The starting design was an antibody Fv modelled against a BolA-like protein from Dothideomycetes.

Target sequence: MKLYSSASAVEAPDYLSEAERKVFTIIQEGLQPTKLEVQDISGGCGSMYGIDIVSEKFVGLPVIKQHRLVNQVLGEEIKKWHGVQLKTKAP

Starting Fv: VH: EVQLLESGGGLVQPGGSLRLSCAASGFTFSSYLMSWVRQAPGKGLEWVSSISRGGGRTYYADSVKGRFTISRDNSKNTLYLQMNSLRAEDTAVYYCARAEGTDKDSPGAMDVWGQGTTVTVSS VL: QAVLTQPASLSASPGASASLTCTLRSGISVDIYHIYWYQQKPGSPPQYLLRYFSDSHKQQGSGVPSRFSGSKDASANAGILLISGLQSEDEADYYCMIRHRNRAVFGGGTKLTVL

This is the structural model for those sequences.
């Protein structure tokens, strides 16, 4: 049973663009990260992101499977992008 | 012929106020995020504040938040920095800088810089 | 702990190469940052040199000679500015910068001396 919690370890910062906030929220909800950084690295076009994630959901997974899990969580959103740079780590 | 010209620096006592201006010319001012960066004598660069193209988003270094207010008047091609509750550690040359590119909504590369205006906070 | 760390000084001979490092704090991965580089000569404002994210995502500043280039050393968690064919006019302070959490963060700067 997953615990419902309205108090995430990370909160969406005030400085995120609307597009960055959307990406942040998707990952926050899907991976319950303890550390999350989301950056538009396409100069503001919303077409390429750099994402640094620490999540307990990565425990026991090699990096390639961690990245696949992130891609699954991002779903249709990632298909709109020209690229993504992921940095993933278990706690 | 892109130019940025800062003014409004001077000598002020601790607790005082100053307003800096930056006059922009040679480019479409309203299309660019603008920043203030300062440099204390003999020290490195410190980013101070940035403002989005329309003025709807503002960003501040922790060291100035609550004391400084960045603003812009796109009809006058002018960037401003209102500095209140000045401290000795605010002594620096203040540079006005333009973002690299026209679609930025947060701080990034600063490709055009003014010559700076000097602020000295001293008893 | 500083977000970006640069060595305070570096010396190199004319015609040689200088490799200036910009190390990100533990917990901040260089892999997801553009690294921006600026040159500043005494009495002058800084000048933008270049930014580097990857070989496919980089930009040279207007009029900046190709002997200035950027790279990263992921194992050192660092951005690198390479200056080849050093000339006496390259003697200057060099600052790196990143956009971290939508704030611009500068390194402390490296004074490059060309002997």

Antibody residues carry the prefix H: (heavy) or L: (light) and are numbered sequentially along each chain; target residues have no prefix. Every structure, and every gain, loss or lack of change in binding, was computed rather than measured.

The Fv met the target mainly through its light chain. CDR-L1 lay along the target's strands, where L:G27 made a backbone hydrogen bond to K35. L:I32 rested on E37, G50 and I51 and bonded through its backbone to Q39, L:Y33 leaned on Q39, and L:H34 hydrogen-bonded to the backbone of loop residue I41. In CDR-L2, L:F53 covered I41 and Q85, and L:H57 met M48. In CDR-L3, L:R99 formed a salt bridge with helical E20, while L:R101 and L:N102 sat against Y15, the latter also bonding to its backbone.

Each candidate was compared with the parent sequence, meaning the best design up to that point.

## Candidate 1

L:H34T, in CDR-L1, was predicted to weaken binding greatly. Histidine had hydrogen-bonded to the I41 backbone, and the shorter threonine may have been unable to reach it. The variant could not be placed reliably, so this remained an inference. The mutation was dropped.

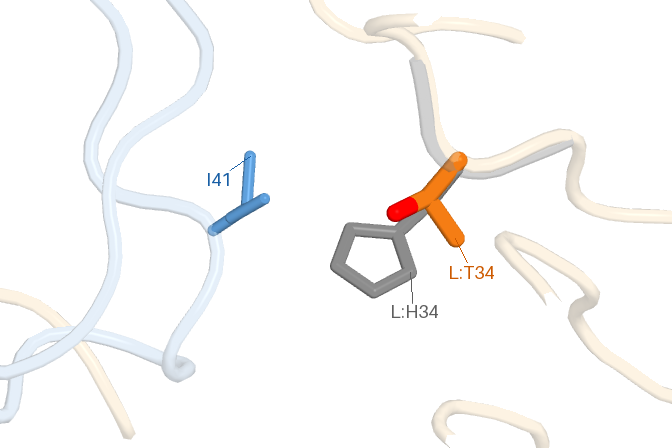
L:H34T near I41, overlaid on the parent pose, with the old side chain gray, the new one orange and the target blue. Dashes in these pictures mark polar contacts in a single prediction; the discussion ignores those that don't recur across predictions.

## Candidate 2

With L:D31G/L:Y33S/L:N102Q, computed binding went down sharply, and the parent sequence stayed. No dependable complex emerged. L:D31 had only grazed Q85 and K87, but glycine could have loosened CDR-L1. Serine removed the ring lying on Q39, and the longer glutamine may have misaligned the bond to Y15. These effects could not be separated.

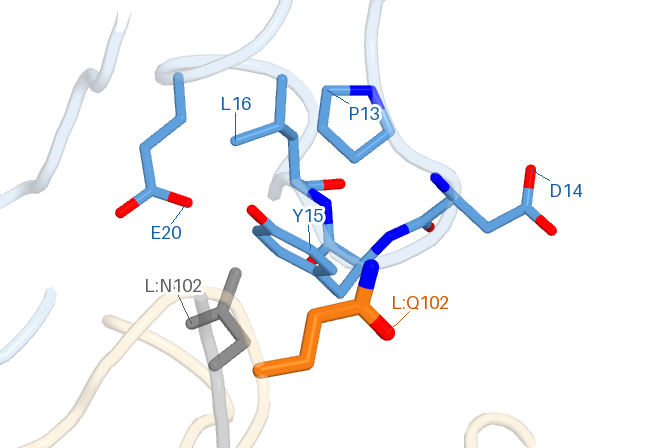
L:N102Q overlaid on the parent pose, near D14, Y15, L16 and E20.

## Candidate 3

H:Y59V/H:D103Y/L:R101N underperformed badly in silico and was set aside. Neither H:Y59 in CDR-H2 nor H:D103 in CDR-H3 had touched the target consistently, whereas L:R101 had lain against Y15. Shortening that arginine or adding bulk to CDR-H3 might have been costly, but the modelled arrangement was too uncertain to tell.

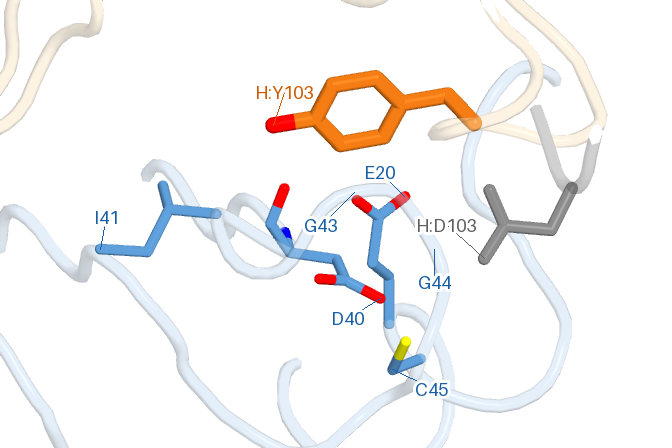
H:D103Y superimposed on the parent pose, near E20, D40, I41 and G43 to C45.

## Candidate 4

H:Y59L/L:I32Y/L:R99S was predicted to diminish binding severely and was not kept. The variant found no convincing placement. Tyrosine may have been too large for the spot L:I32 occupied over E37, G50 and I51. Serine also removed the charge paired with E20, while H:Y59 had no regular contact to lose. No single mutation could be blamed.

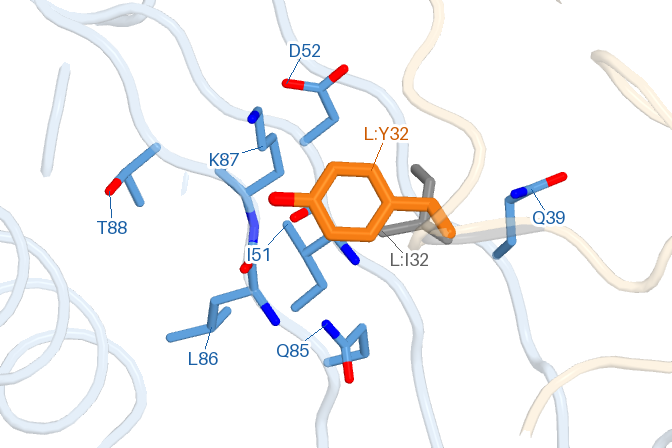
L:I32Y laid onto the parent pose, among Q39, I51, D52, Q85 and K87.

## Candidate 5

L:S29R sent computed binding far down and was discarded. This CDR-L1 serine had sat at the fringe of D52 and K87. A long, positive arginine could have crowded the site or repelled K87, although there was no trustworthy pose to confirm either idea.

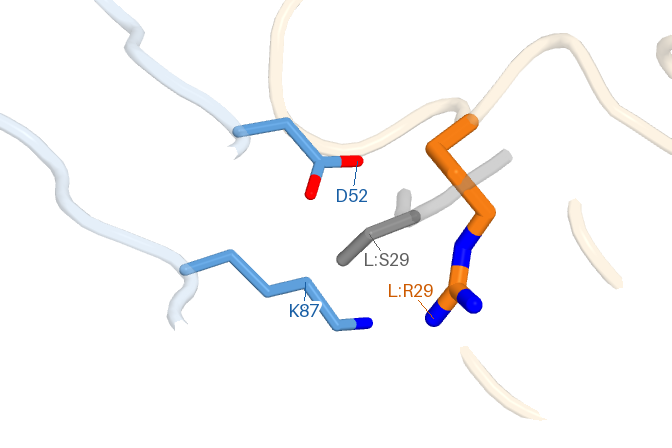
L:S29R beside D52 and K87.

## Candidate 6

For L:F53W in CDR-L2, the prediction was much weaker binding, so phenylalanine stayed. Its ring had fitted against I41 and Q85, whereas the tryptophan variant had no well-defined position on the target. Both residues are aromatic, which suggested that the larger indole was a poor match in shape.

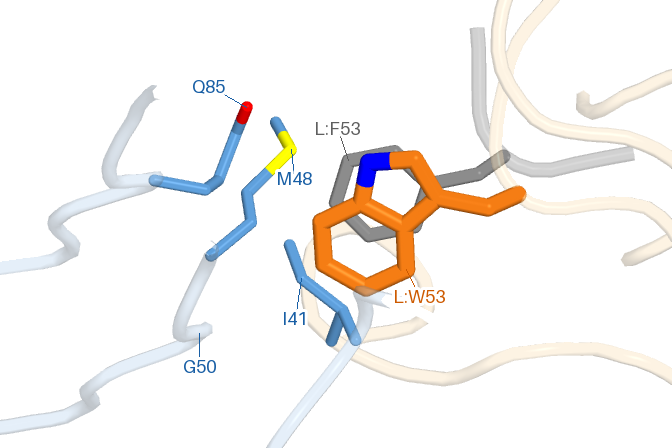
L:F53W with I41, M48, G50 and Q85.

## Candidate 7

H:Y59H/L:G27P/L:Y33F underperformed by a wide margin in silico and was rejected. Its contacts could not be assigned with confidence. Proline restricts the backbone and lacks an amide hydrogen, so it may have disrupted the bond from L:G27 to K35. Its effect was not isolated from the lost hydroxyl at L:Y33, beside Q39, or from the CDR-H2 change.

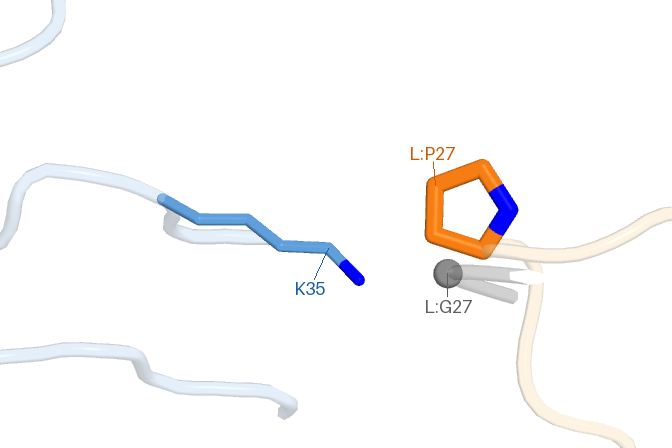
L:G27P next to K35.

## Candidate 8

Computed binding went down with L:R101G, and arginine was retained. Glycine only brushed Y15, where the long side chain had provided a packing surface. L:S29 gained a hydrogen bond to K87, and the backbone bond to Q39 passed from L:I32 to L:R99, but these shifts apparently did not compensate.

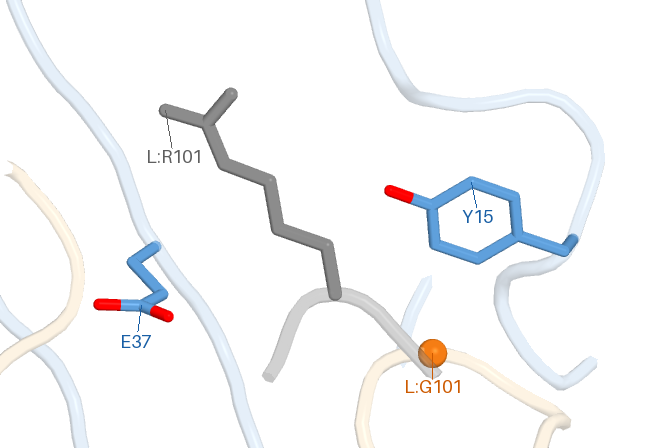
L:R101G near Y15 and E37.

## Candidate 9

L:R99N left computed binding essentially unchanged, and the parent sequence stood. The salt bridge to E20 disappeared, asparagine made only glancing contact with Q39, and L:Y33 settled against E37. Either the bridge contributed little, as is common for exposed ion pairs, or the new packing offset its loss.

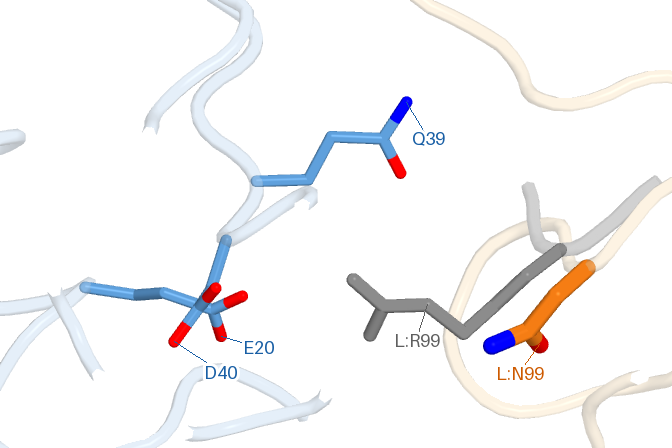
L:R99N with E20, Q39 and D40.

## Candidate 10

H:D103Y/L:H34D/L:N102G was predicted to weaken binding drastically and was not carried forward. It replaced the side chains that had bonded to the backbones of I41 and Y15, put a negative charge near hydrophobic I41, and enlarged a CDR-H3 residue that had lacked a stable contact. Without a credible pose, the cause stayed unresolved.

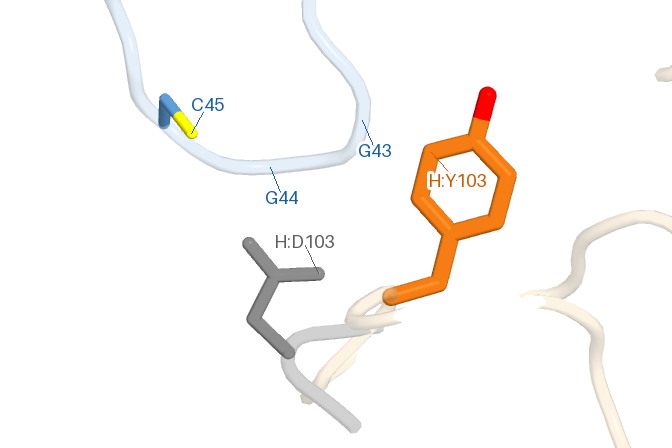
H:D103Y overlaid on the parent pose, beside G43, G44 and C45.

## Candidate 11

H:T102R/H:D105N/L:S29N outperformed the parent sequence in silico and replaced it. L:N29 packed against K87, which serine had merely skimmed, and L:Y33 added contact with E37. In CDR-H3, H:R102 came lightly against S42 and G43, where threonine had made no lasting contact, and H:N105 exchanged a faint contact with S17 for faint ones with G43 and G44. The closer fit at K87 was a plausible contributor, but the gain belonged to the set as a whole.

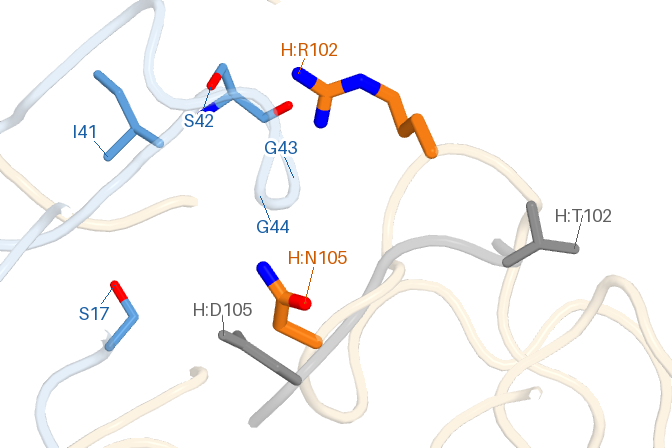
H:D105N and H:T102R with S17 and I41 to G44.

## Candidate 12

L:H34V was predicted to boost binding and was adopted. Valine gave up histidine's hydrogen bond but kept its packing against I41, a natural partner for a nonpolar side chain. L:H57 now bonded to the I41 backbone instead. L:I32 gained contact with D52 and lost its backbone bond to Q39, which found a new partner in L:Y33.

Similarly sized threonine had fared very poorly here. Its polarity might explain the contrast, but so might the different parent sequence.

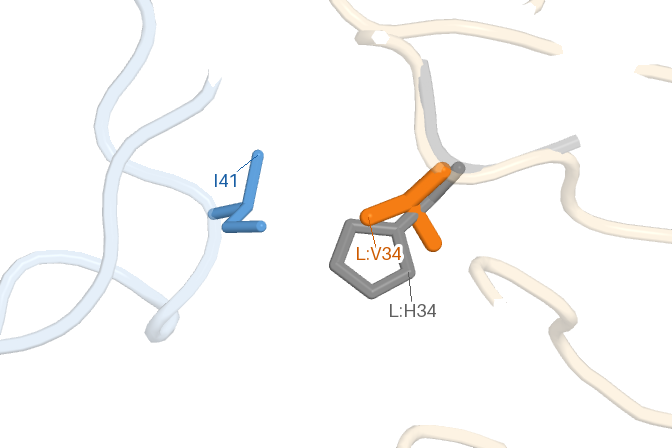
L:H34V against I41.

## Candidate 13

Computed binding went up with H:P107I, which joined the parent sequence. Neither residue at this CDR-H3 position engaged the target consistently, so contacts did not explain the gain. Removing proline's constraint may have let the loop settle differently.

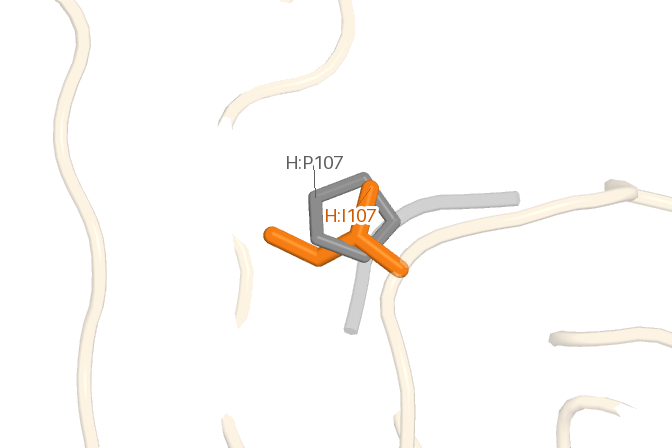
H:P107I, with no target residue close enough to be drawn.

## Candidate 14

L:N29G was predicted to diminish binding steeply, and asparagine stayed. Glycine lost the packing against K87. Nearby, L:D31 lost both its packing and its salt bridge with K87, and L:I32 came away from D52. Asparagine therefore seemed to support this whole stretch of CDR-L1, perhaps by limiting its flexibility.

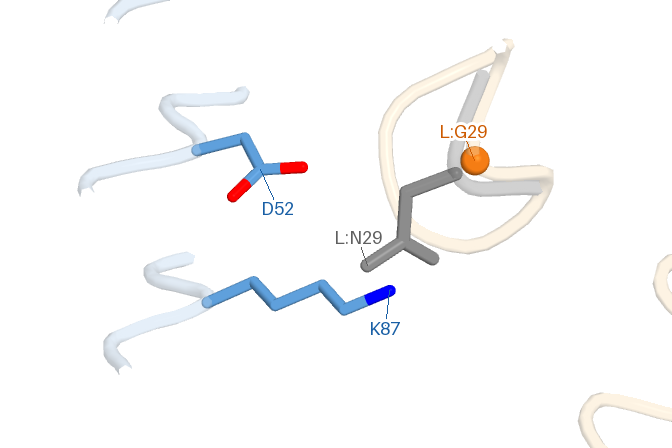
L:N29G near D52 and K87.

## Candidate 15

H:R57Y/L:H57Y/L:R101Y underperformed heavily in silico and was dropped. L:Y57 kept the I41 backbone bond and M48 contact while adding packing on I41, and L:Y101 still met Y15. In CDR-H2, H:Y57 lost arginine's marginal contact with E18. Elsewhere, H:R102 reached G44 and C45, and H:K104 bonded to the D14 backbone. However, the hydrogen bonds from L:R99 to Q39 and from L:N102 to Y15 vanished. These CDR-L3 losses may have outweighed the additions, though they could not be traced to one mutation.

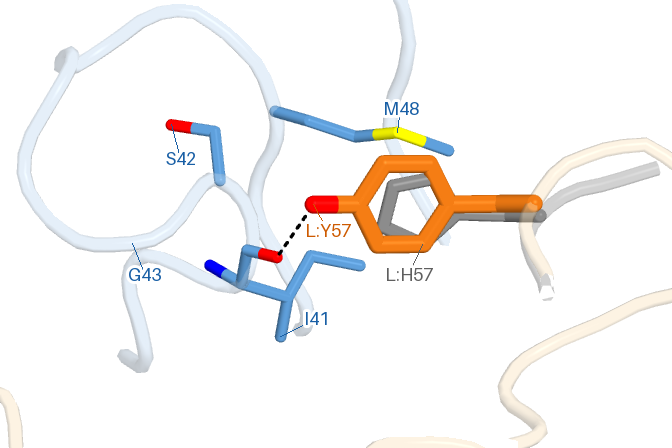
L:H57Y with I41, S42, G43 and M48.

## The resulting design

Candidate 13 was the best overall. It carried H:T102R/H:D105N/H:P107I/L:S29N/L:H34V and far outperformed the starting design in silico, with a confidently modelled interface.

Final Fv: VH: EVQLLESGGGLVQPGGSLRLSCAASGFTFSSYLMSWVRQAPGKGLEWVSSISRGGGRTYYADSVKGRFTISRDNSKNTLYLQMNSLRAEDTAVYYCARAEGRDKNSIGAMDVWGQGTTVTVSS VL: QAVLTQPASLSASPGASASLTCTLRSGINVDIYVIYWYQQKPGSPPQYLLRYFSDSHKQQGSGVPSRFSGSKDASANAGILLISGLQSEDEADYYCMIRHRNRAVFGGGTKLTVL

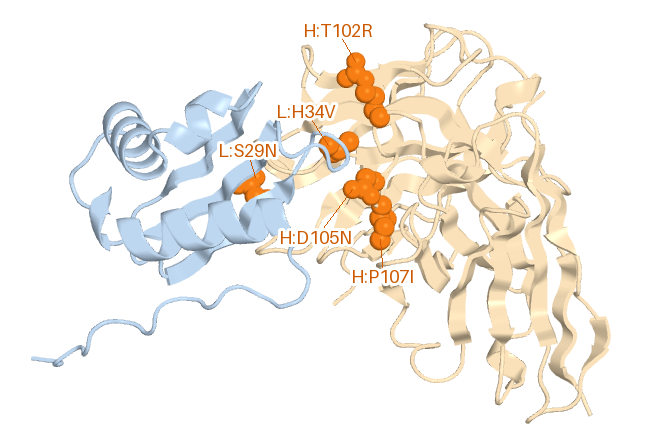
The final complex, with the target pale blue, the binder pale orange and side chains that differ from the start as orange spheres.

The predictions favored an interface carried by the light chain, with CDR-L1 spread across the target's strands. The best model had glycine at L:27 beside K35, isoleucine at L:32 over E37 and G50 to D52, and tyrosine at L:33 bonding to E37 and Q39, although these were only varied in combinations. At K87, it paired a medium-sized neutral residue, L:N29, with acidic L:D31.

Around I41, the favored arrangement was compact, nonpolar valine at L:34 and phenylalanine at L:53, with L:H57 satisfying the target's backbone. At Y15, it was a long side chain at L:101 and a hydrogen-bonding asparagine at L:102. The E20 salt bridge appeared replaceable in the starting design. CDR-H3 met the edge of the site, with H:D103 and H:S106 on G43, and isoleucine was preferred to proline at H:107.

The predictions argued against arginine or glycine at L:29, tryptophan at L:53, glycine at L:101 and, at least in the starting background, threonine at L:34. They also disfavored a combination that added packing while losing the CDR-L3 hydrogen bonds to Q39 and Y15.